Mutating a nanobody against a DUF2285 domain-containing protein

Target, a DUF2285 domain-containing protein from Pseudomonadota: MLRPRLDAPIADEPPNSDQLTDYDEVHVIHYVILLDAERDRVAWEDVAREALLIDPDREPARARRAYETHLARARWMANSGWQQMLRAGGVNDLRRHAPD

Starting nanobody, with both chains numbered sequentially: QVQLQESGGGLVQAGDSLRLSCAASGRTLFSLVDGWFRQAPGKEREFVAGIFYNGVSTHYADFVKGRFTISRDNVKNTVYLQMNSLKPEDTAVYYCAALTLDRVDGGLELQTYWGQGTQVTVSS

Structure prediction before any mutation:
């Protein structure tokens, strides 16, 4: 599994796939922040500014698009994608830590 | 370092229930996914149940067929597996696993931790 990084480059749109992607593994922390912010009803502008690092006052259309697409991907992670992480972690971590 | 310890296993008869617990210690970091796996003699370890950090997204292996329920208590840092209507084919060592975000040398890393396992034996 790729290392999550809060400072990783954030695309305007995450990859749209039914499979876990490298982008997802690197940005899992961003997805958690988006999901928690949605639960806590944090304004999308604050999420875009603080989590996605896109200023909604300077780039409102870009910030809104990035927020919507990343939140949609985070919801996919919560509904089905996370299962792929557990399987990968159980098998792939063993191979990464003790490769043959 | 996170350490996982399973408890609640034992010898029971077919049709009985057991509740397994998985307590995490040393954990100062976030657990993204928790799960239960099992390994019967002569078989590979297989997935039983998983739960996402939100506490509501769950997934079960097909053989569970509604008999088991995974849950998490975030205050106690404990994951449970309620096993009802146990069958002899459920006999196995049950392991809990956690996929966590750990602080490692100036960054975060996803790490998998395993418990040592607890024996569940279901007699016919």
């Amino acid at each position: 599994m790729l290392r999550p990084r809060l400072d990783a480059p954030i695309a305007d749109e995450p990859p749209n796939s039914d499979q876990l992607t490298d982008y997802d593994e690197v940005h899992v922390i961003h997805y958690v922040i988006l999901l928690d912010a949605e639960r806590d009803r944090v304004a999308w502008e604050d999420v875009a500014r603080e989590a996605l690092l896109i200023d909604p006052d300077r780039e409102p259309a870009r910030a809104r698009r990035a927020y919507e697409t990343h939140l949609a991907r985070a919801r996919w992670m919560a509904n089905s994608g996370w299962q792929q992480m557990l399987r990968a972690g159980g098998v792939n971590d063993l191979r990464r830590h003790a490769p043959d | 370092q996170v350490q996982l310890q399973e408890s609640g296993g034992g010898l029971v008869q077919a049709g009985d229930s057991l509740r397994l617990s998985c307590a995490a210690s040393g954990r100062t970091l976030f657990s993204l996914v928790d799960g239960w796996f099992r390994q019967a003699p002569g078989k590979e370890r297989e997935f039983v149940a998983g739960i996402f950090y939100n506490g509501v997204s769950t997934h079960y292996a097909d053989f569970v067929k509604g008999r088991f329920t995974i849950s998490r208590d975030n205050v106690k840092n404990t994951v449970y597996l309620q096993m009802n209507s146990l069958k002899p084919e459920d006999t196995a060592v049950y392991y809990c696993a956690a996929l966590t975000l750990d602080r490692v040398d100036g960054g975060l890393e996803l790490q998998t931790y395993w418990g040592q396992g607890t024996q569940v034996t279901v007699s016919s």

All structures here are predicted, and every verdict on binding is computed from them rather than measured.

1. Problem: The starting nanobody is the first template, the design a mutant must beat. Its H59, in CDR2, rests against target W82 and Q83 and hydrogen-bonds to Q83. Identify the impact of H59I on binding strength.

Solution: Predicted binding strength falls sharply, and the mutant cannot be placed reliably on the target. Branched, nonpolar isoleucine probably replaces the flat, polar ring poorly. The template stays.

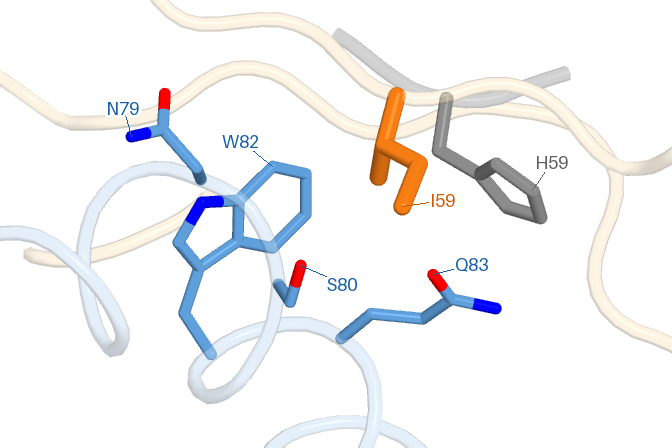
H59I near target W82 and Q83, with the old side chain gray, the new one orange and target residues blue. Each close-up shows one of several predicted models, with close polar atoms joined by dashes; only those that persist from model to model count as bonds in the text.

2. Problem: In CDR2, S57 hydrogen-bonds to the backbone of target A78 and touches target W82; V104, in CDR3, has no lasting contact. Would S57M with V104G hurt the binder's grip?

Solution: Yes, the pair is predicted to weaken binding and is dropped. M57 lies against target A78 and N79 without the hydrogen bond, while G104 remains out of contact. Losing serine's hydroxyl may matter, but so may a more flexible CDR3.

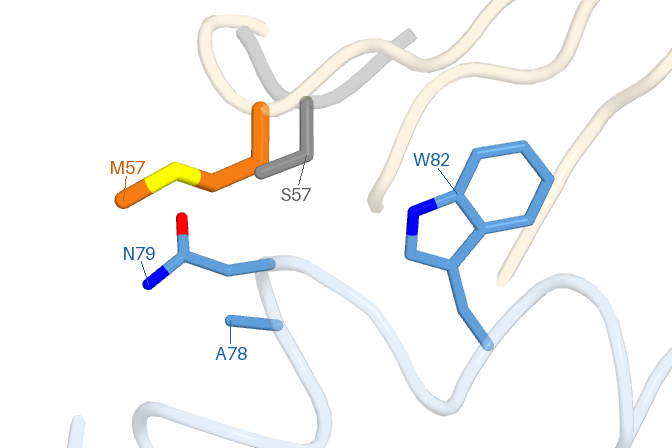
S57M beside target A78, N79 and W82.

3. Problem: L110, in CDR3, nestles against target M1 and P4. Does L110N enhance binding?

Solution: No, it greatly reduces predicted binding, leaving no dependable pose. A polar amide likely suits these greasy neighbors poorly. L110 stays.

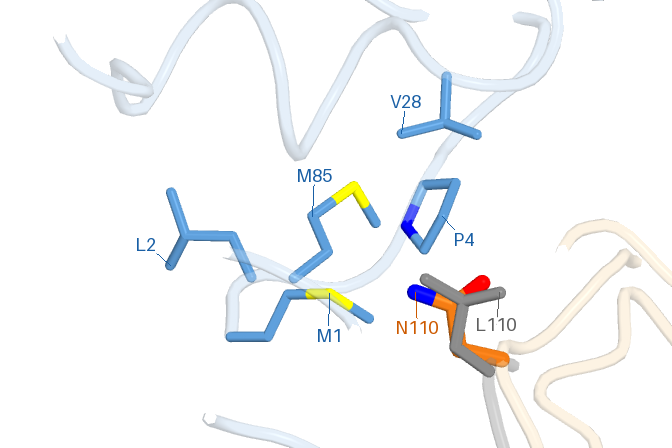
L110N with target M1, P4, V28 and M85.

4. Problem: F52, in CDR2, contacts target M77, A78 and W82. Predict the direction in which F52V shifts affinity.

Solution: Neither direction; predicted affinity barely changes, and the template stays. V52 keeps target A78 and W82 but loses M77. The pose shifts, and binder L32 reaches target W82, so repacking may compensate for the smaller side chain.

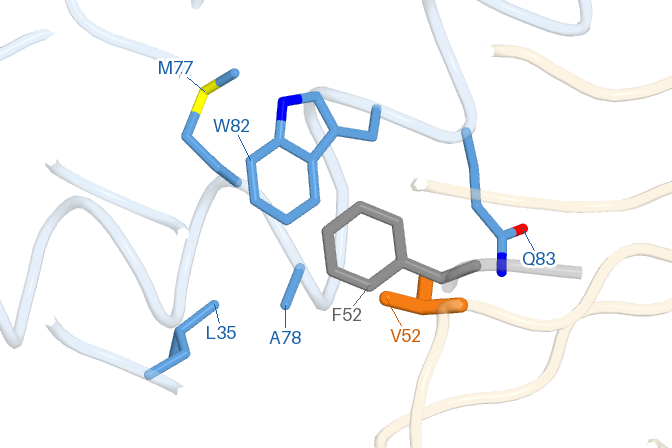
F52V among target M77, A78 and W82.

5. Problem: G50, in CDR2, only grazes target W82 and L86; T112, in CDR3, touches and hydrogen-bonds to target D93. What is your best estimate: does G50M with T112L strengthen, weaken or preserve binding?

Solution: It weakens binding greatly, by this estimate, and no credible pose emerges. Methionine may crowd the interface, and leucine lacks threonine's hydroxyl, but this mutant cannot separate the two effects. Neither mutation is kept.

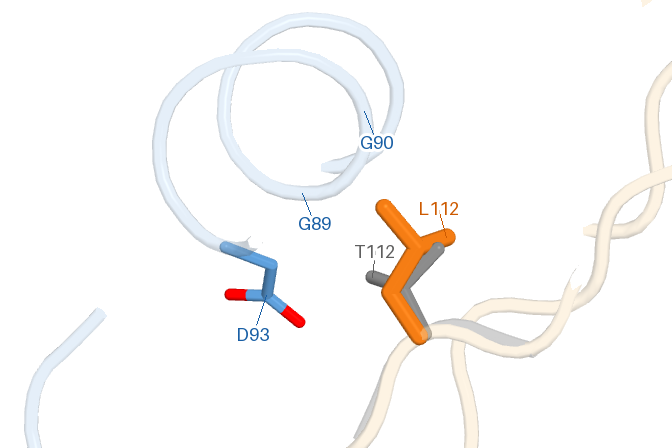
T112L laid onto the template's pose, near target G89, G90 and D93.

6. Problem: L32, in CDR1, sits against target V28 and M85, and F52 against target M77, A78 and W82. Before L32K with F52V goes on the order sheet, does it hurt binding?

Solution: Yes, predicted binding suffers badly, with no trustworthy pose, and the pair is dropped. Since F52V alone is neutral, suspicion falls on L32K, alone or in combination: it puts a charge where nonpolar side chains meet.

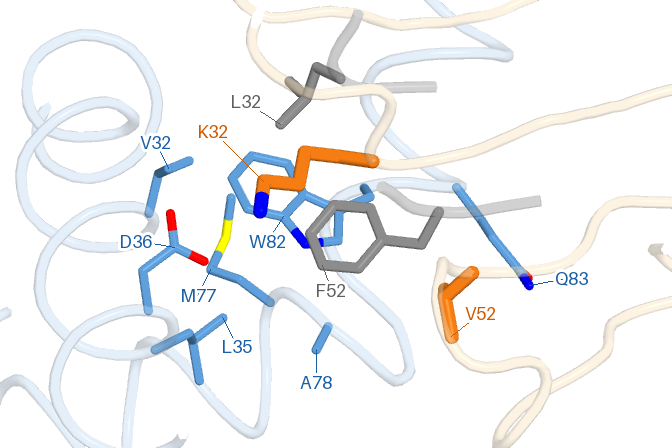
F52V and L32K, with target V32, M77, A78 and W82.

7. Problem: D105, in CDR3, makes no persistent contact with the target. Identify the impact of D105T on binding strength.

Solution: Predicted binding strength increases, and this mutant becomes the template. T105 merely brushes target R3, and binder Y53 loses contact with target L35. These contacts do not explain the gain.

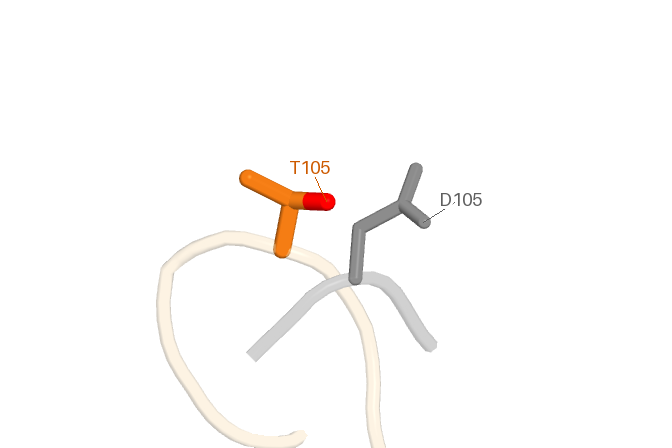
D105T, with no target residue close enough to be drawn.

8. Problem: In CDR3, L99 touches target M85 and L108 touches target I29. Would L99V with L108F hurt the binder's grip?

Solution: No, the predicted grip improves, and both mutations join the template. V99 touches target M1 and M85. F108 spreads over target P4, L6 and I29 and makes a backbone-to-backbone hydrogen bond with P4, while binder L110 gains target E25 and V28. Broader packing seems to outweigh the loss of binder H59's hydrogen bond to target Q83 and binder E109's salt bridge to target R3. Neither mutation can be credited alone.

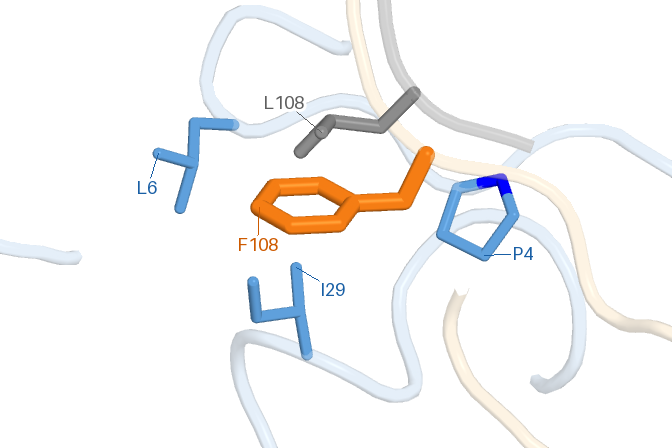
L108F beside target P4, L6 and I29.

9. Problem: L101, in CDR3, now leans on target P4. Does L101I enhance binding?

Solution: Yes, it enhances predicted binding and enters the template. I101 contacts target I29 instead. With size and hydrophobicity conserved, isoleucine's earlier branching probably fits the target helix better.

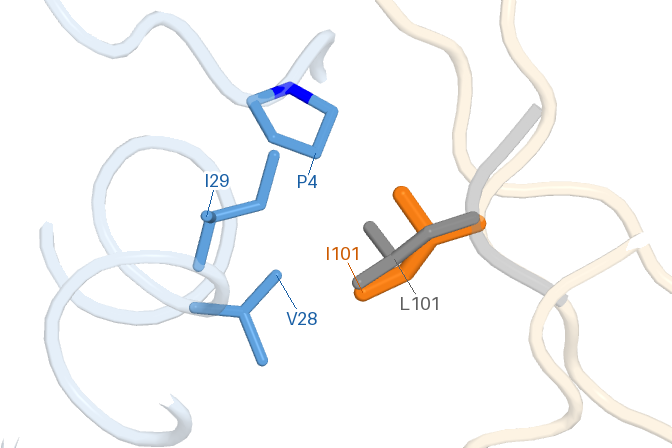
L101I near target P4, V28 and I29.

10. Problem: F108 covers target P4, L6 and I29. Predict the direction in which F108Y shifts affinity.

Solution: Neither way; affinity is likely unchanged, so F108 stays. Y108 covers the same residues, suggesting that the ring does the work and the hydroxyl adds little.

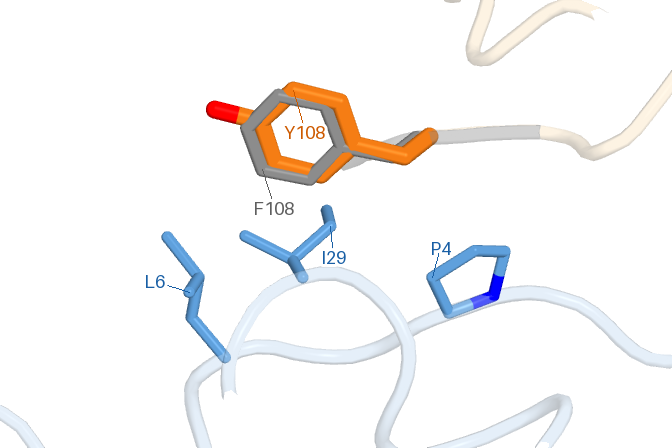
F108Y beside target P4, L6 and I29.

11. Problem: In this template, F52 contacts target L35, M77, A78 and W82. Would you estimate that F52N strengthens, weakens or preserves binding?

Solution: The estimate is a large weakening, so F52 stays. N52 hydrogen-bonds to the backbone of target A78 but gives up the packing, and binder S57 and H59 lose target W82. A hydrogen bond apparently cannot replace nonpolar contact here.

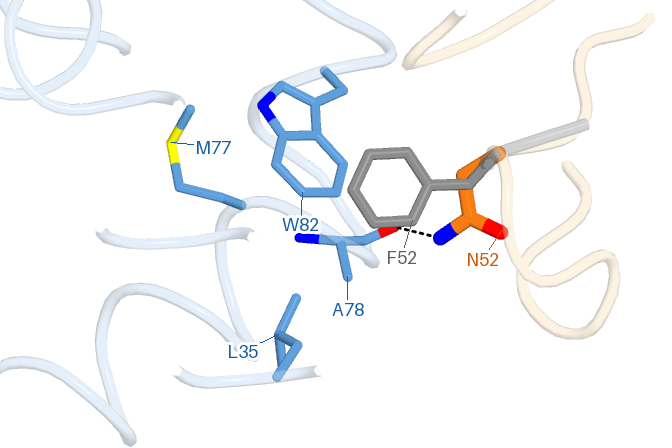
F52N among target L35, M77, A78 and W82.

12. Problem: F52 holds those same contacts. Before F52V is ordered on the current template, does it hurt binding?

Solution: No, it is again predicted to be essentially neutral, and the template stays. V52 touches target A78 and Q83, while binder L32 trades target M85 for W82. Valine resembles asparagine in size, so nonpolar character seems more important here than bulk.

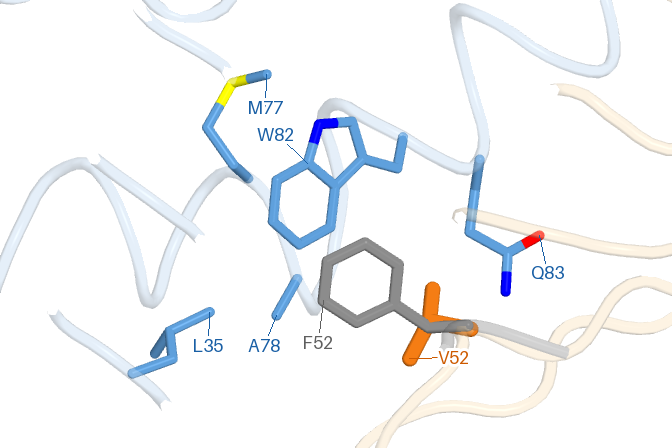
F52V among target L35, M77, A78, W82 and Q83.

13. Problem: G50 makes only glancing contact with target W82. Identify the impact of G50M alone on binding strength.

Solution: Predicted binding strength drops steeply, and G50 stays. M50 reaches target Q83, but binder F52 loses target M77 and binder S57 loses its hydrogen bond to target A78. The added bulk probably pushes CDR2 out of place, which could also account for mutant 5.

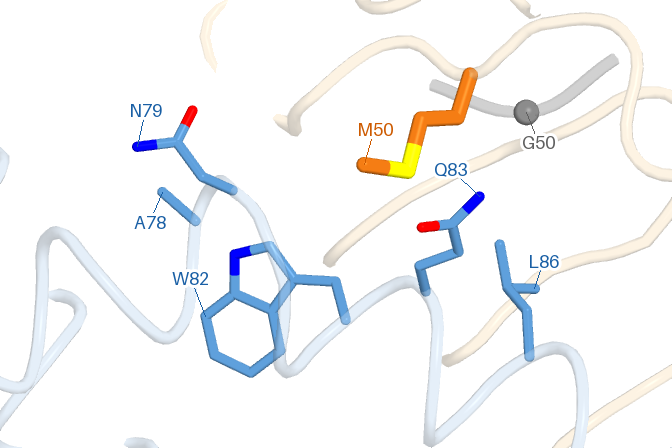
G50M near target W82, Q83 and L86.

14. Problem: In the current template, E109 in CDR3 lies along target R3 and again forms a salt bridge with it. Would E109W hurt the binder's grip?

Solution: Yes, weaker binding is predicted, so E109 stays. W109 still touches target R3 but cannot pair with its charge, the likely reason for the decline.

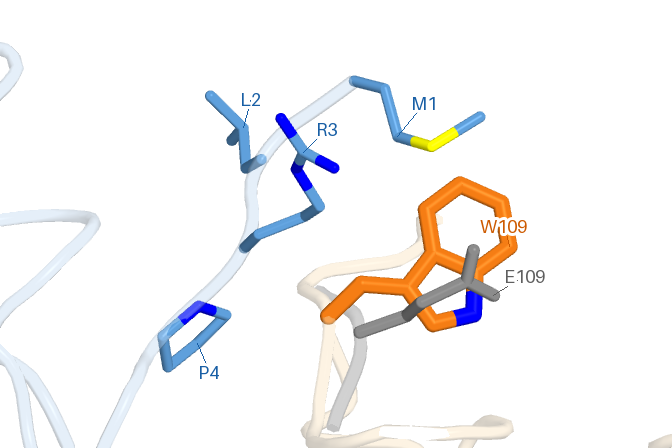
E109W beside target R3 and P4.

15. Problem: Y53, in CDR2, contacts target V32 and D36, hydrogen-bonding to D36 and to the backbone of V32. Does Y53F enhance binding?

Solution: No, predicted binding is much reduced, and Y53 stays. F53 rests on target V32 and L35 with neither hydrogen bond. Only the hydroxyl is removed, so it appears to be a key anchor.

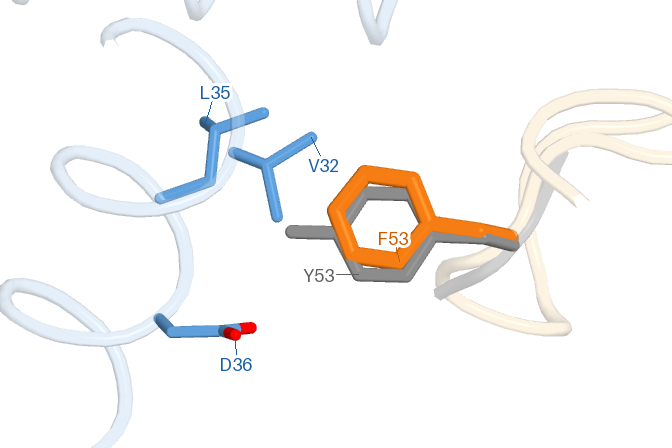
Y53F with target V32, L35 and D36.

16. Problem: F52 contacts target L35, M77, A78 and W82, while T112 now just skims target M1 and G89. Predict the direction in which F52S with T112N shifts affinity.

Solution: Downward; affinity likely drops a long way, and neither mutation is kept. S52 scarcely reaches target A78 and Q83, and N112 only brushes target M1, M85 and G89. Another polar residue at 52 would plausibly cost packing, as asparagine does, but T112N may contribute.

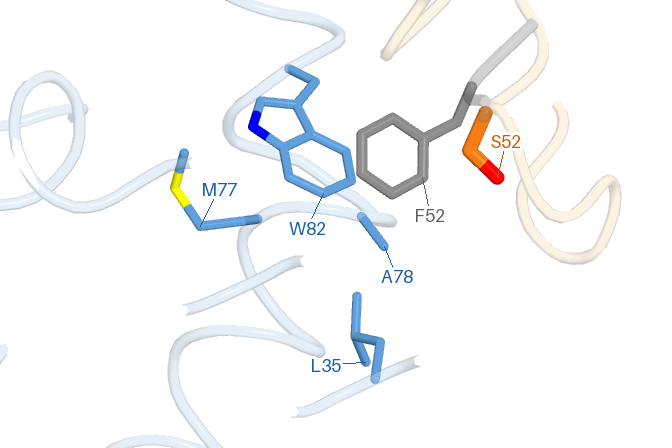
F52S among target L35, M77, A78 and W82.

The best design overall is mutant 9, carrying L99V, L101I, D105T and L108F. Its modelled interface is confident, and it is predicted to bind far better than the starting nanobody.

Final sequence: QVQLQESGGGLVQAGDSLRLSCAASGRTLFSLVDGWFRQAPGKEREFVAGIFYNGVSTHYADFVKGRFTISRDNVKNTVYLQMNSLKPEDTAVYYCAAVTIDRVTGGFELQTYWGQGTQVTVSS

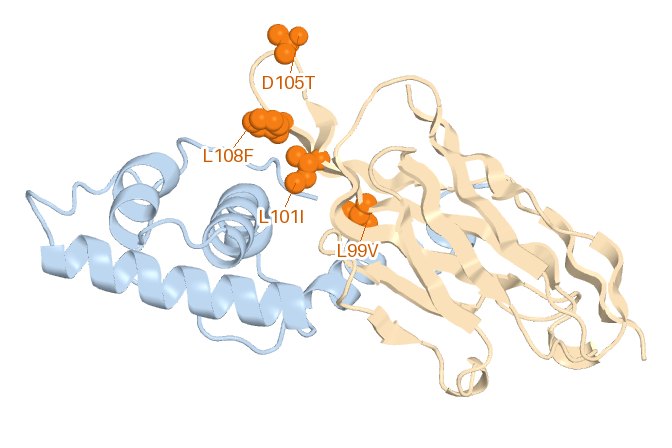
The final complex, with the target pale blue, the binder pale orange and side chains that differ from the start as orange spheres.

For this target, the predictions favor broad nonpolar packing with a few well-placed polar anchors. In CDR3, they favor isoleucine at 101 against target I29, an aromatic ring at 108 over target P4, L6 and I29 (introduced together with valine at 99), and leucine at 110 against target M1, P4, V28 and M85. Glutamate at 109 suits target R3, and threonine outdoes aspartate at 105 for reasons that remain unclear.

In CDR2, they favor glycine at 50, phenylalanine or valine at 52 near target A78, tyrosine at 53 to bond with target D36 and the V32 backbone, and histidine at 59 against target W82 and Q83. Serine at 57 and leucine at 32 also look worth keeping, though both are changed only in double mutants. The predictions argue against bulk at 50, polar side chains at 52 or 110, isoleucine at 59, and giving up either the hydroxyl at 53 or the charge at 109.